Researcher: The target is a bacterial ABM domain-containing protein: MYAVIRHYHFKPEDGKKIDQVVKEGFVPLIKKAKGFIRYYWLDTGAGEGASLSVFEDKAGADESIHLAADFVKANMSELLTQKPEVIEGAIKAHD

The starting design is a 65-residue minibinder: SQDEIFKEVFRALLEVIDSYLAENFTPEQASFHKSQLKKRLKGKNNKERVKIVIDFLFEKKAFVQ

The predicted pose of the binder on its target:
Amino acid sequence: MYAVIRHYHFKPEDGKKIDQVVKEGFVPLIKKAKGFIRYYWLDTGAGEGASLSVFEDKAGADESIHLAADFVKANMSELLTQKPEVIEGAIKAHD
Amino acid sequence: SQDEIFKEVFRALLEVIDSYLAENFTPEQASFHKSQLKKRLKGKNNKERVKIVIDFLFEKKAFVQ
Repeated sequence: MYAVIRHYHFKPEDGKKIDQVVKEGFVPLIKKAKGFIRYYWLDTGAGEGASLSVFEDKAGADESIHLAADFVKANMSELLTQKPEVIEGAIKAHD
Repeated sequence: SQDEIFKEVFRALLEVIDSYLAENFTPEQASFHKSQLKKRLKGKNNKERVKIVIDFLFEKKAFVQ
């Protein structure tokens, strides 16, 4: 499995607007990427948020990074105080 | 529960950190960075741990670049 981690900065008062844009626009889009397994959106406090998206393989994760970049530019740039930071990495199965 | 979600995310992030450190650092450096992360996590709840790991991961990305 492969994860994409995103770190977002926004004005604390815009948190609810961000939540709505993510739930109504971003989640439906990212779920169409090949091999989509799961998505978490987390408000970490103080005008910061993070997401974890999980895919079967790297190809789906890479597709999602492209889709997400376009979506953020088109729909979220006015709400964010800086460009999102992105990292991807392998998730190894452990019991 | 929301705490269980944070716990699940925290576990996944630790796997990503292990992969990232192995790909970008020598074993000695990776061990040092992981020990520093463990110190930061001590005594924290699951929500705090998620934030700490996110911050740590992007700190190390900036360090590599």

Where do they meet?

Modeller: Binder helices 1 and 3 lie across the target's strands. Helix 1 covers a hydrophobic patch formed by target Ile5, Tyr40, Leu42, Leu52 and Ile91, with Arg38 and His94 as polar partners. Helix 3 meets target His7, Glu48 and the stretch from Glu85 to Ile87. All the structures and binding effects here are computed, not measured.

Researcher: In helix 1, binder Val16 touches target Ile5 and Ile91. In helix 3, Leu57 touches target Ile87, and Phe58 lies against target Ile5, His7 and Glu85 to Ile87. Does the V16E, L57Q, F58Y variant lose predicted affinity?

Modeller: Yes, a great deal, and it has no reliable placement on the target. Putting a charge and polar groups against hydrophobic surface is probably costly, though no one substitution can be blamed.

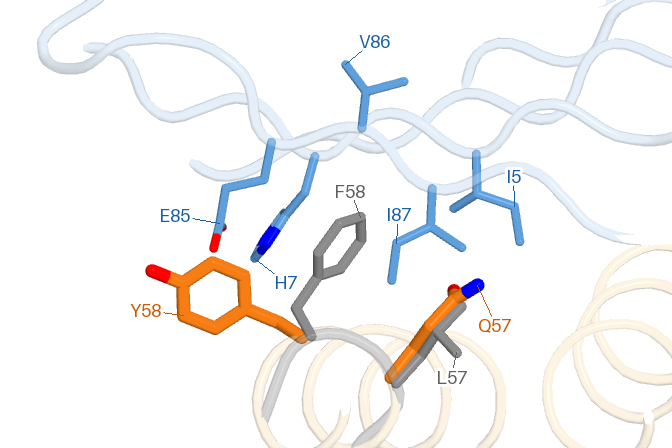
F58Y and L57Q are overlaid on the earlier pose, with old side chains gray, new ones orange, and target Ile5, His7 and Glu85 to Ile87 blue. Throughout, dashed lines are the polar contacts of just the one model drawn; some don't hold up in repeat predictions, and the text doesn't count them.

Researcher: Would the binder be expected to bind better or worse after L57V alone, at that contact with target Ile87?

Modeller: Neither, it should be similar. Valine still reaches target Ile87, so a smaller hydrophobic side chain seems sufficient. The starting design remains the current lead.

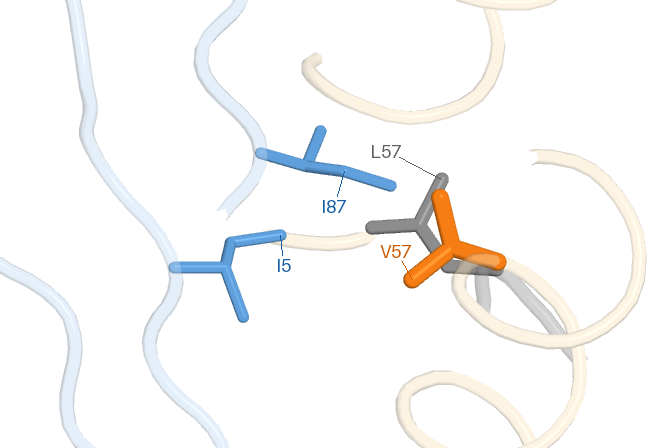
L57V is shown beside target Ile5 and Ile87.

Researcher: Binder Asp55, in helix 3, sits near the like charge of target Glu48. Is D55T predicted to bind more strongly or weakly than the current lead?

Modeller: Neither, about on par with it. Threonine makes no lasting contact, and binder Lys51 trades its salt bridge with target Glu48 for a hydrogen bond to the target's Thr44 backbone. That trade may offset any relief from repulsion.

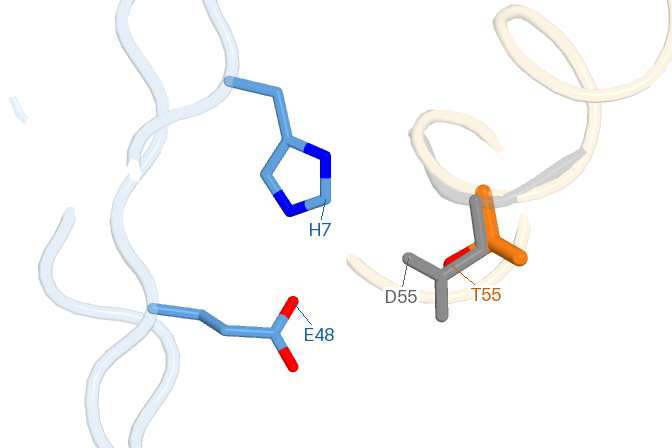
D55T is shown with target His7 and Glu48.

Researcher: Binder Phe6, in helix 1, rests on target Leu42. Does the F6M variant lose affinity?

Modeller: No, predicted affinity is preserved. Methionine covers the same leucine, suggesting that this contact needs no aromatic ring.

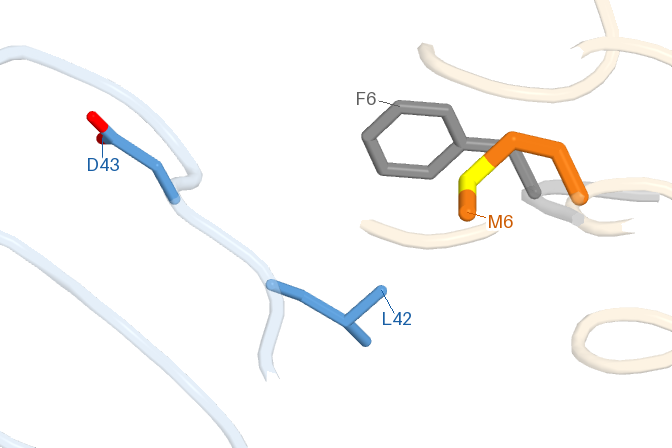
F6M appears next to target Leu42 and Asp43.

Researcher: Binder Glu8 forms a salt bridge with target Arg38 and a hydrogen bond to Tyr40. Binder Glu15 contacts target Ile91 and His94, and binder Lys51 pairs with target Glu48. Would binding be better or worse after E8F, E15K and K51I together?

Modeller: Far worse, by prediction, with no dependable pose. Removing or reversing these charges probably breaks up the polar contacts around the hydrophobic patch, but their effects cannot be separated here.

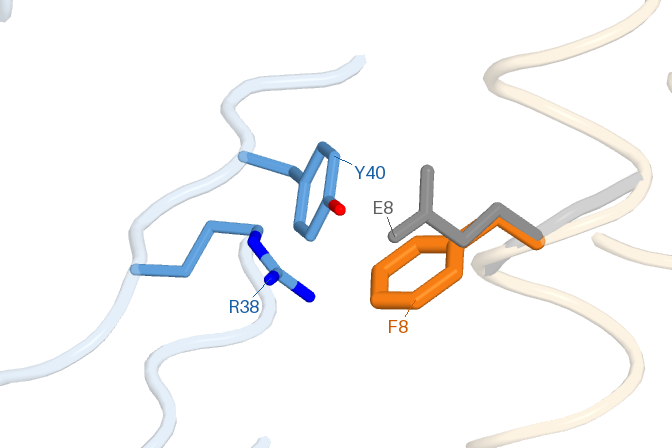
E8F is overlaid on the earlier pose beside target Arg38 and Tyr40.

Researcher: F58L replaces the binder ring lying against target Ile5, His7 and Glu85 to Ile87. Is that variant stronger or weaker than the current lead?

Modeller: Neither, its computed binding is comparable. Leucine keeps target His7, Glu85 and Ile87 but lets go of Ile5 and Val86, so the ring's full reach seems dispensable.

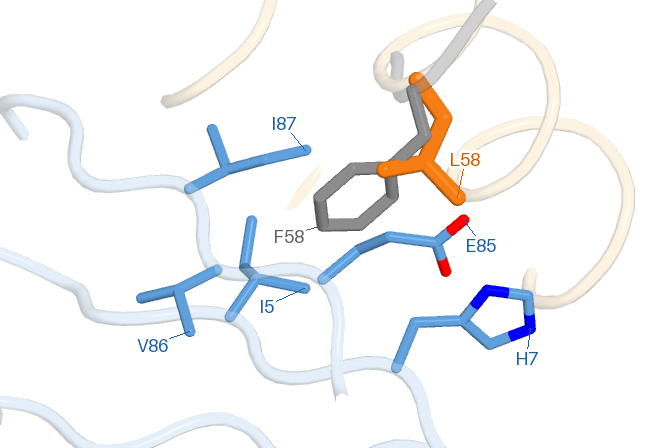
F58L is shown among target Ile5, His7 and Glu85 to Ile87.

Researcher: Does F58R, replacing that same ring with a charged side chain, cost affinity?

Modeller: No, it gains predicted affinity and becomes the current lead. Arginine lies against target Glu85 and forms a salt bridge with it, a likely source of the gain. The pose also shifts, bringing binder Ala12 onto target Leu52 and drawing binder Val16 off target Ile5.

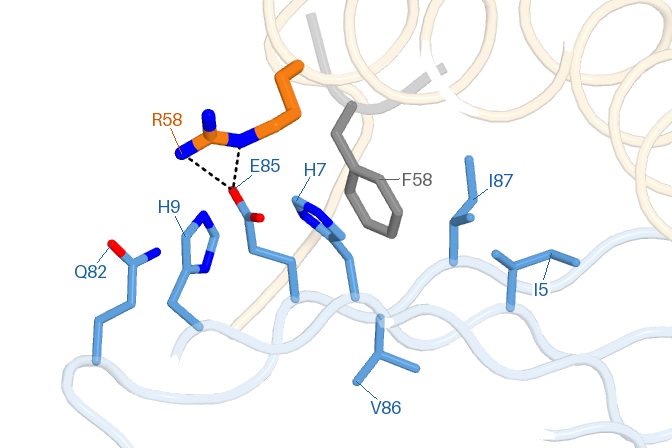
F58R is shown with target residues including His7, His9, Gln82 and Glu85.

Researcher: Binder Gln65, in the terminal loop, only grazes target Lys83 and Pro84. Would binding be better or worse after Q65W?

Modeller: Worse, the prediction suggests. Tryptophan settles on target Val86, and binder Lys51 regains its salt bridge with target Glu48, while binder Glu15 loses packing against target Ala93. These contacts do not readily explain the decline.

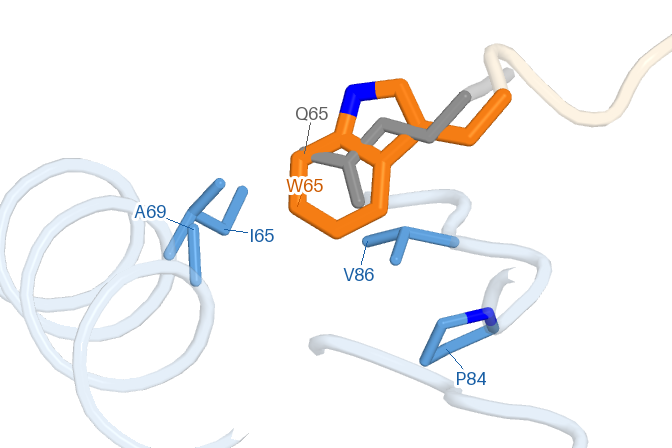
Q65W appears with target Ile65, Ala69, Pro84 and Val86.

Researcher: In helix 3, binder Val50 brushes target Thr44, binder Arg58 pairs with target Glu85, and binder Phe63 covers target His7 and Glu85 to Ile87. Is the V50T, R58N, F63M variant stronger or weaker than the current lead?

Modeller: Much weaker, as modelled. In a shifted pose, Thr50 skims target Leu42, Asn58 hydrogen-bonds to target His7, and Met63 has no stable partner. The salt bridges to target Glu85 and Arg38 disappear, which may contribute along with the lost ring packing.

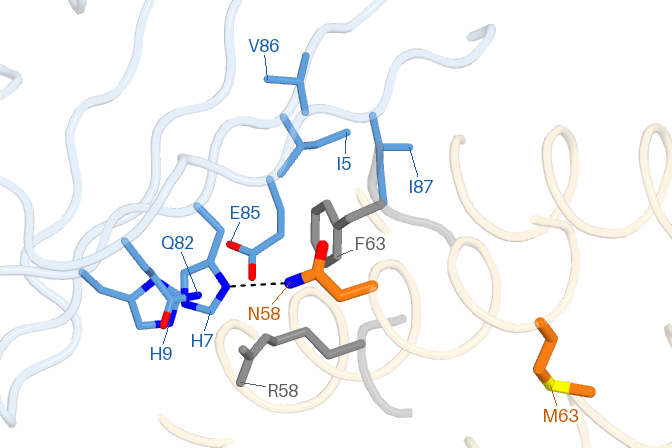
R58N and F63M are shown with target residues including His7 and Glu85 to Ile87.

Researcher: Binder Glu15, in helix 1, now touches target Ile91 and hydrogen-bonds to the backbone of target Lys92 and Ala93. Does E15K alone lose affinity?

Modeller: Yes, the predicted loss is large, and no trustworthy pose emerges. A carboxylate can accept hydrogen bonds from backbone amides and lysine's side chain cannot, so an anchor on this target loop is probably gone.

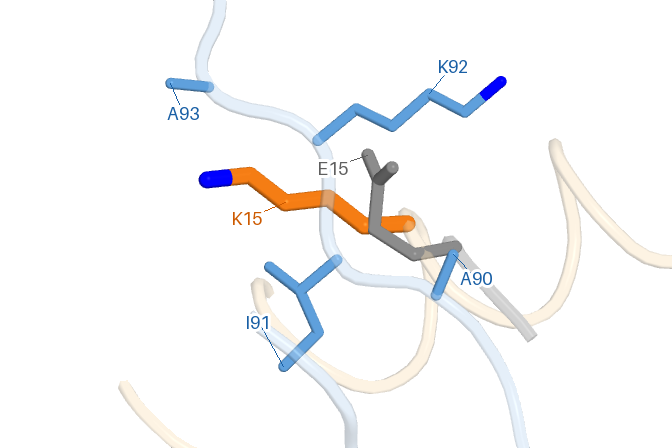
E15K is shown beside target Ala90, Ile91, Lys92 and Ala93.

Researcher: In helix 1, binder Ala12 touches target Leu52, while binder Ile17 has no regular target partner. Would binding be better or worse after A12I and I17V, together with R58F at the salt bridge to target Glu85?

Modeller: Far better in the prediction, and this becomes the current lead. The pose shifts, Ile12 spans target Leu52 and Ile91, Val17 stays off the target, and Phe58 recovers its original contacts. Binder Glu15 also hydrogen-bonds to target His94. Since phenylalanine alone trails arginine, the gain presumably involves A12I, I17V or their interplay with Phe58. Extra packing at position 12 is plausible, but is not isolated.

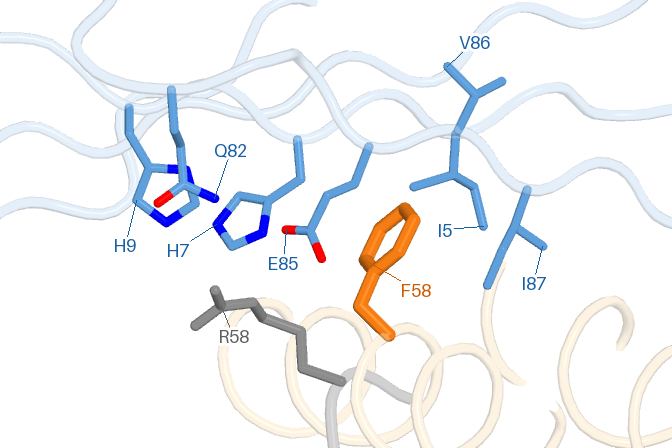
R58F is shown with target residues including Ile5, His7 and Glu85 to Ile87.

Researcher: Binder Val9, in helix 1, nestles among target Tyr40, Leu42 and Leu52. Is V9L stronger or weaker than the current lead?

Modeller: Much weaker, by prediction. Leucine touches the same residues, but binder Glu8 loses packing on target Tyr40, and binder Glu15 loses its hydrogen bonds to target Lys92 and His94. The longer side chain may prop the helix out of position.

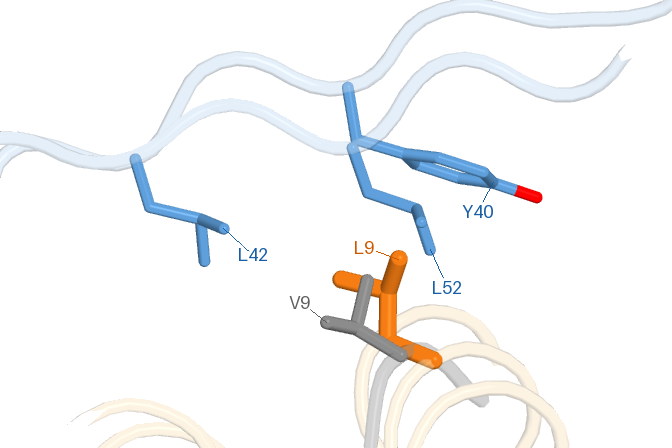
V9L appears among target Tyr40, Leu42 and Leu52.

Researcher: Binder Glu8 engages target Arg38 and Tyr40, binder Leu57 grazes target Ile5 and Ile87, and binder Lys61 contacts target Ile87 and the Val86 backbone. Does the E8R, L57P, K61Q variant lose affinity?

Modeller: Yes, computed affinity falls sharply, and the binding pose is uncertain. Arginine could repel target Arg38, and proline could disrupt helix 3, but each substitution's share is unknown.

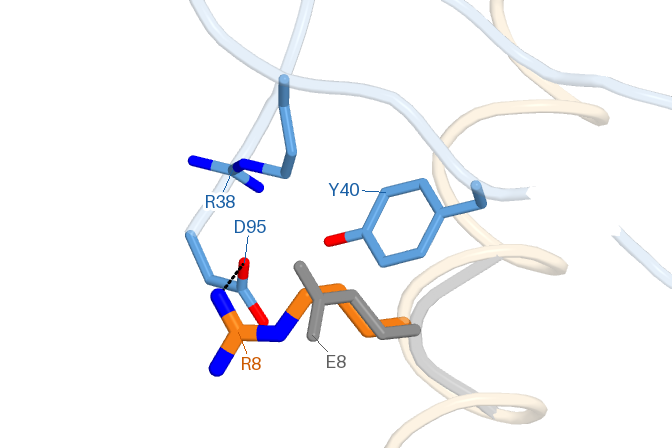
E8R is shown near target Arg38, Tyr40 and Asp95.

Researcher: Binder Ile12 rests on target Leu52 and Ile91. Would binding be better or worse after I12D?

Modeller: Neither, it is expected to be similar. Aspartate keeps those contacts and takes over the salt bridge to target Arg38 from binder Glu8. That pairing may compensate for placing a charge beside hydrophobic residues. The current lead keeps Ile12.

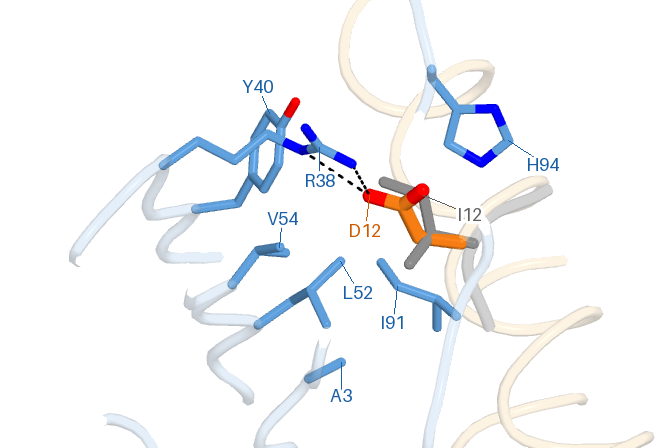
I12D is shown with target residues including Arg38, Tyr40, Leu52 and Ile91.

Researcher: Binder Ile54, in helix 3, leans on target His7. Is I54S stronger or weaker than the current lead?

Modeller: Far weaker, as computed. Serine hardly reaches target His7, and binder Glu15 loses its hydrogen bonds to target Lys92 and His94. Hydrophobic bulk here probably helps seat the whole binder.

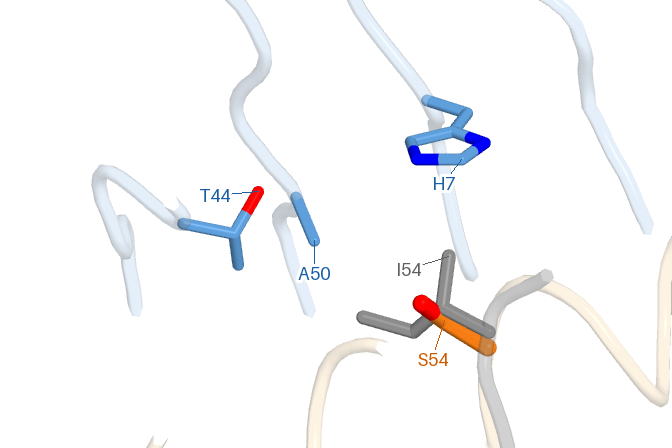
I54S appears beside target His7, Thr44 and Ala50.

Researcher: Binder Phe63, late in helix 3, has no persistent target contact in the current lead. Does F63M alone lose affinity?

Modeller: No, it gains predicted affinity and is carried forward. Methionine also stays off the target, so the contacts offer no explanation. The same substitution appears in the much poorer variant with V50T and R58N, which shows how little a combined result says about one member in another setting.

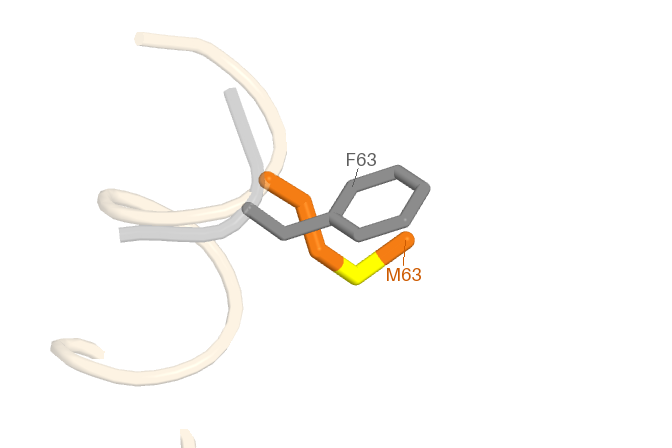
F63M is shown with no target residue near enough to draw.

Researcher: Binder Phe58 again lies against target Ile5, His7 and Glu85 to Ile87. Would binding be better or worse after F58W?

Modeller: Much worse, according to the prediction. Tryptophan adds hydrogen bonds to target His7 and Glu85 but loses target Ile5. Leucine gives up that contact without evident cost, so a poor fit of the large, rigid ring is the likelier reason.

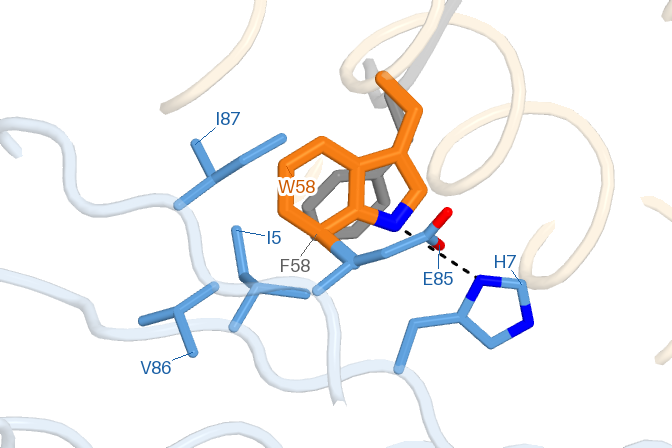
F58W is shown among target Ile5, His7 and Glu85 to Ile87.

Researcher: Which design comes out best overall?

Modeller: The one carrying A12I, I17V and F63M, predicted to bind far better than the start: SQDEIFKEVFRILLEVVDSYLAENFTPEQASFHKSQLKKRLKGKNNKERVKIVIDFLFEKKAMVQ

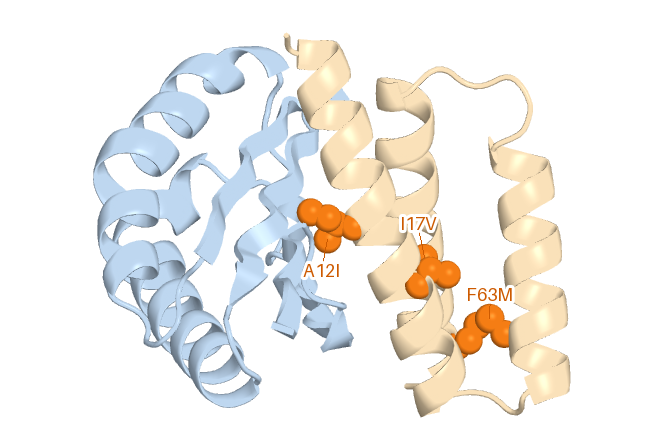
The final complex has the target in pale blue and the binder in pale orange, with side chains that differ from the start as orange spheres.

Researcher: What does this target want from a binder?

Modeller: The predictions favor closely fitted hydrophobic contacts edged by acidic side chains. On binder helix 1, that means a compact valine at 9 against target Tyr40, Leu42 and Leu52, and glutamate at 15 for the target's Lys92 to His94 loop. Position 12 reaches target Leu52 and Ile91 with either isoleucine or an aspartate paired to target Arg38. Binder Glu8 and Val16 look worth keeping, though that evidence comes from combined substitutions.

On binder helix 3, they favor hydrophobic bulk at 54 against target His7. Position 58 is phenylalanine in the best design, although in the starting design leucine matches it and arginine, paired with target Glu85, beats it. Methionine is favored at 63 when that position is off the interface, and positions 6, 55 and 57 tolerate modest changes. The predictions argue against leucine at 9, lysine at 15, serine at 54, and tryptophan at 58 or 65.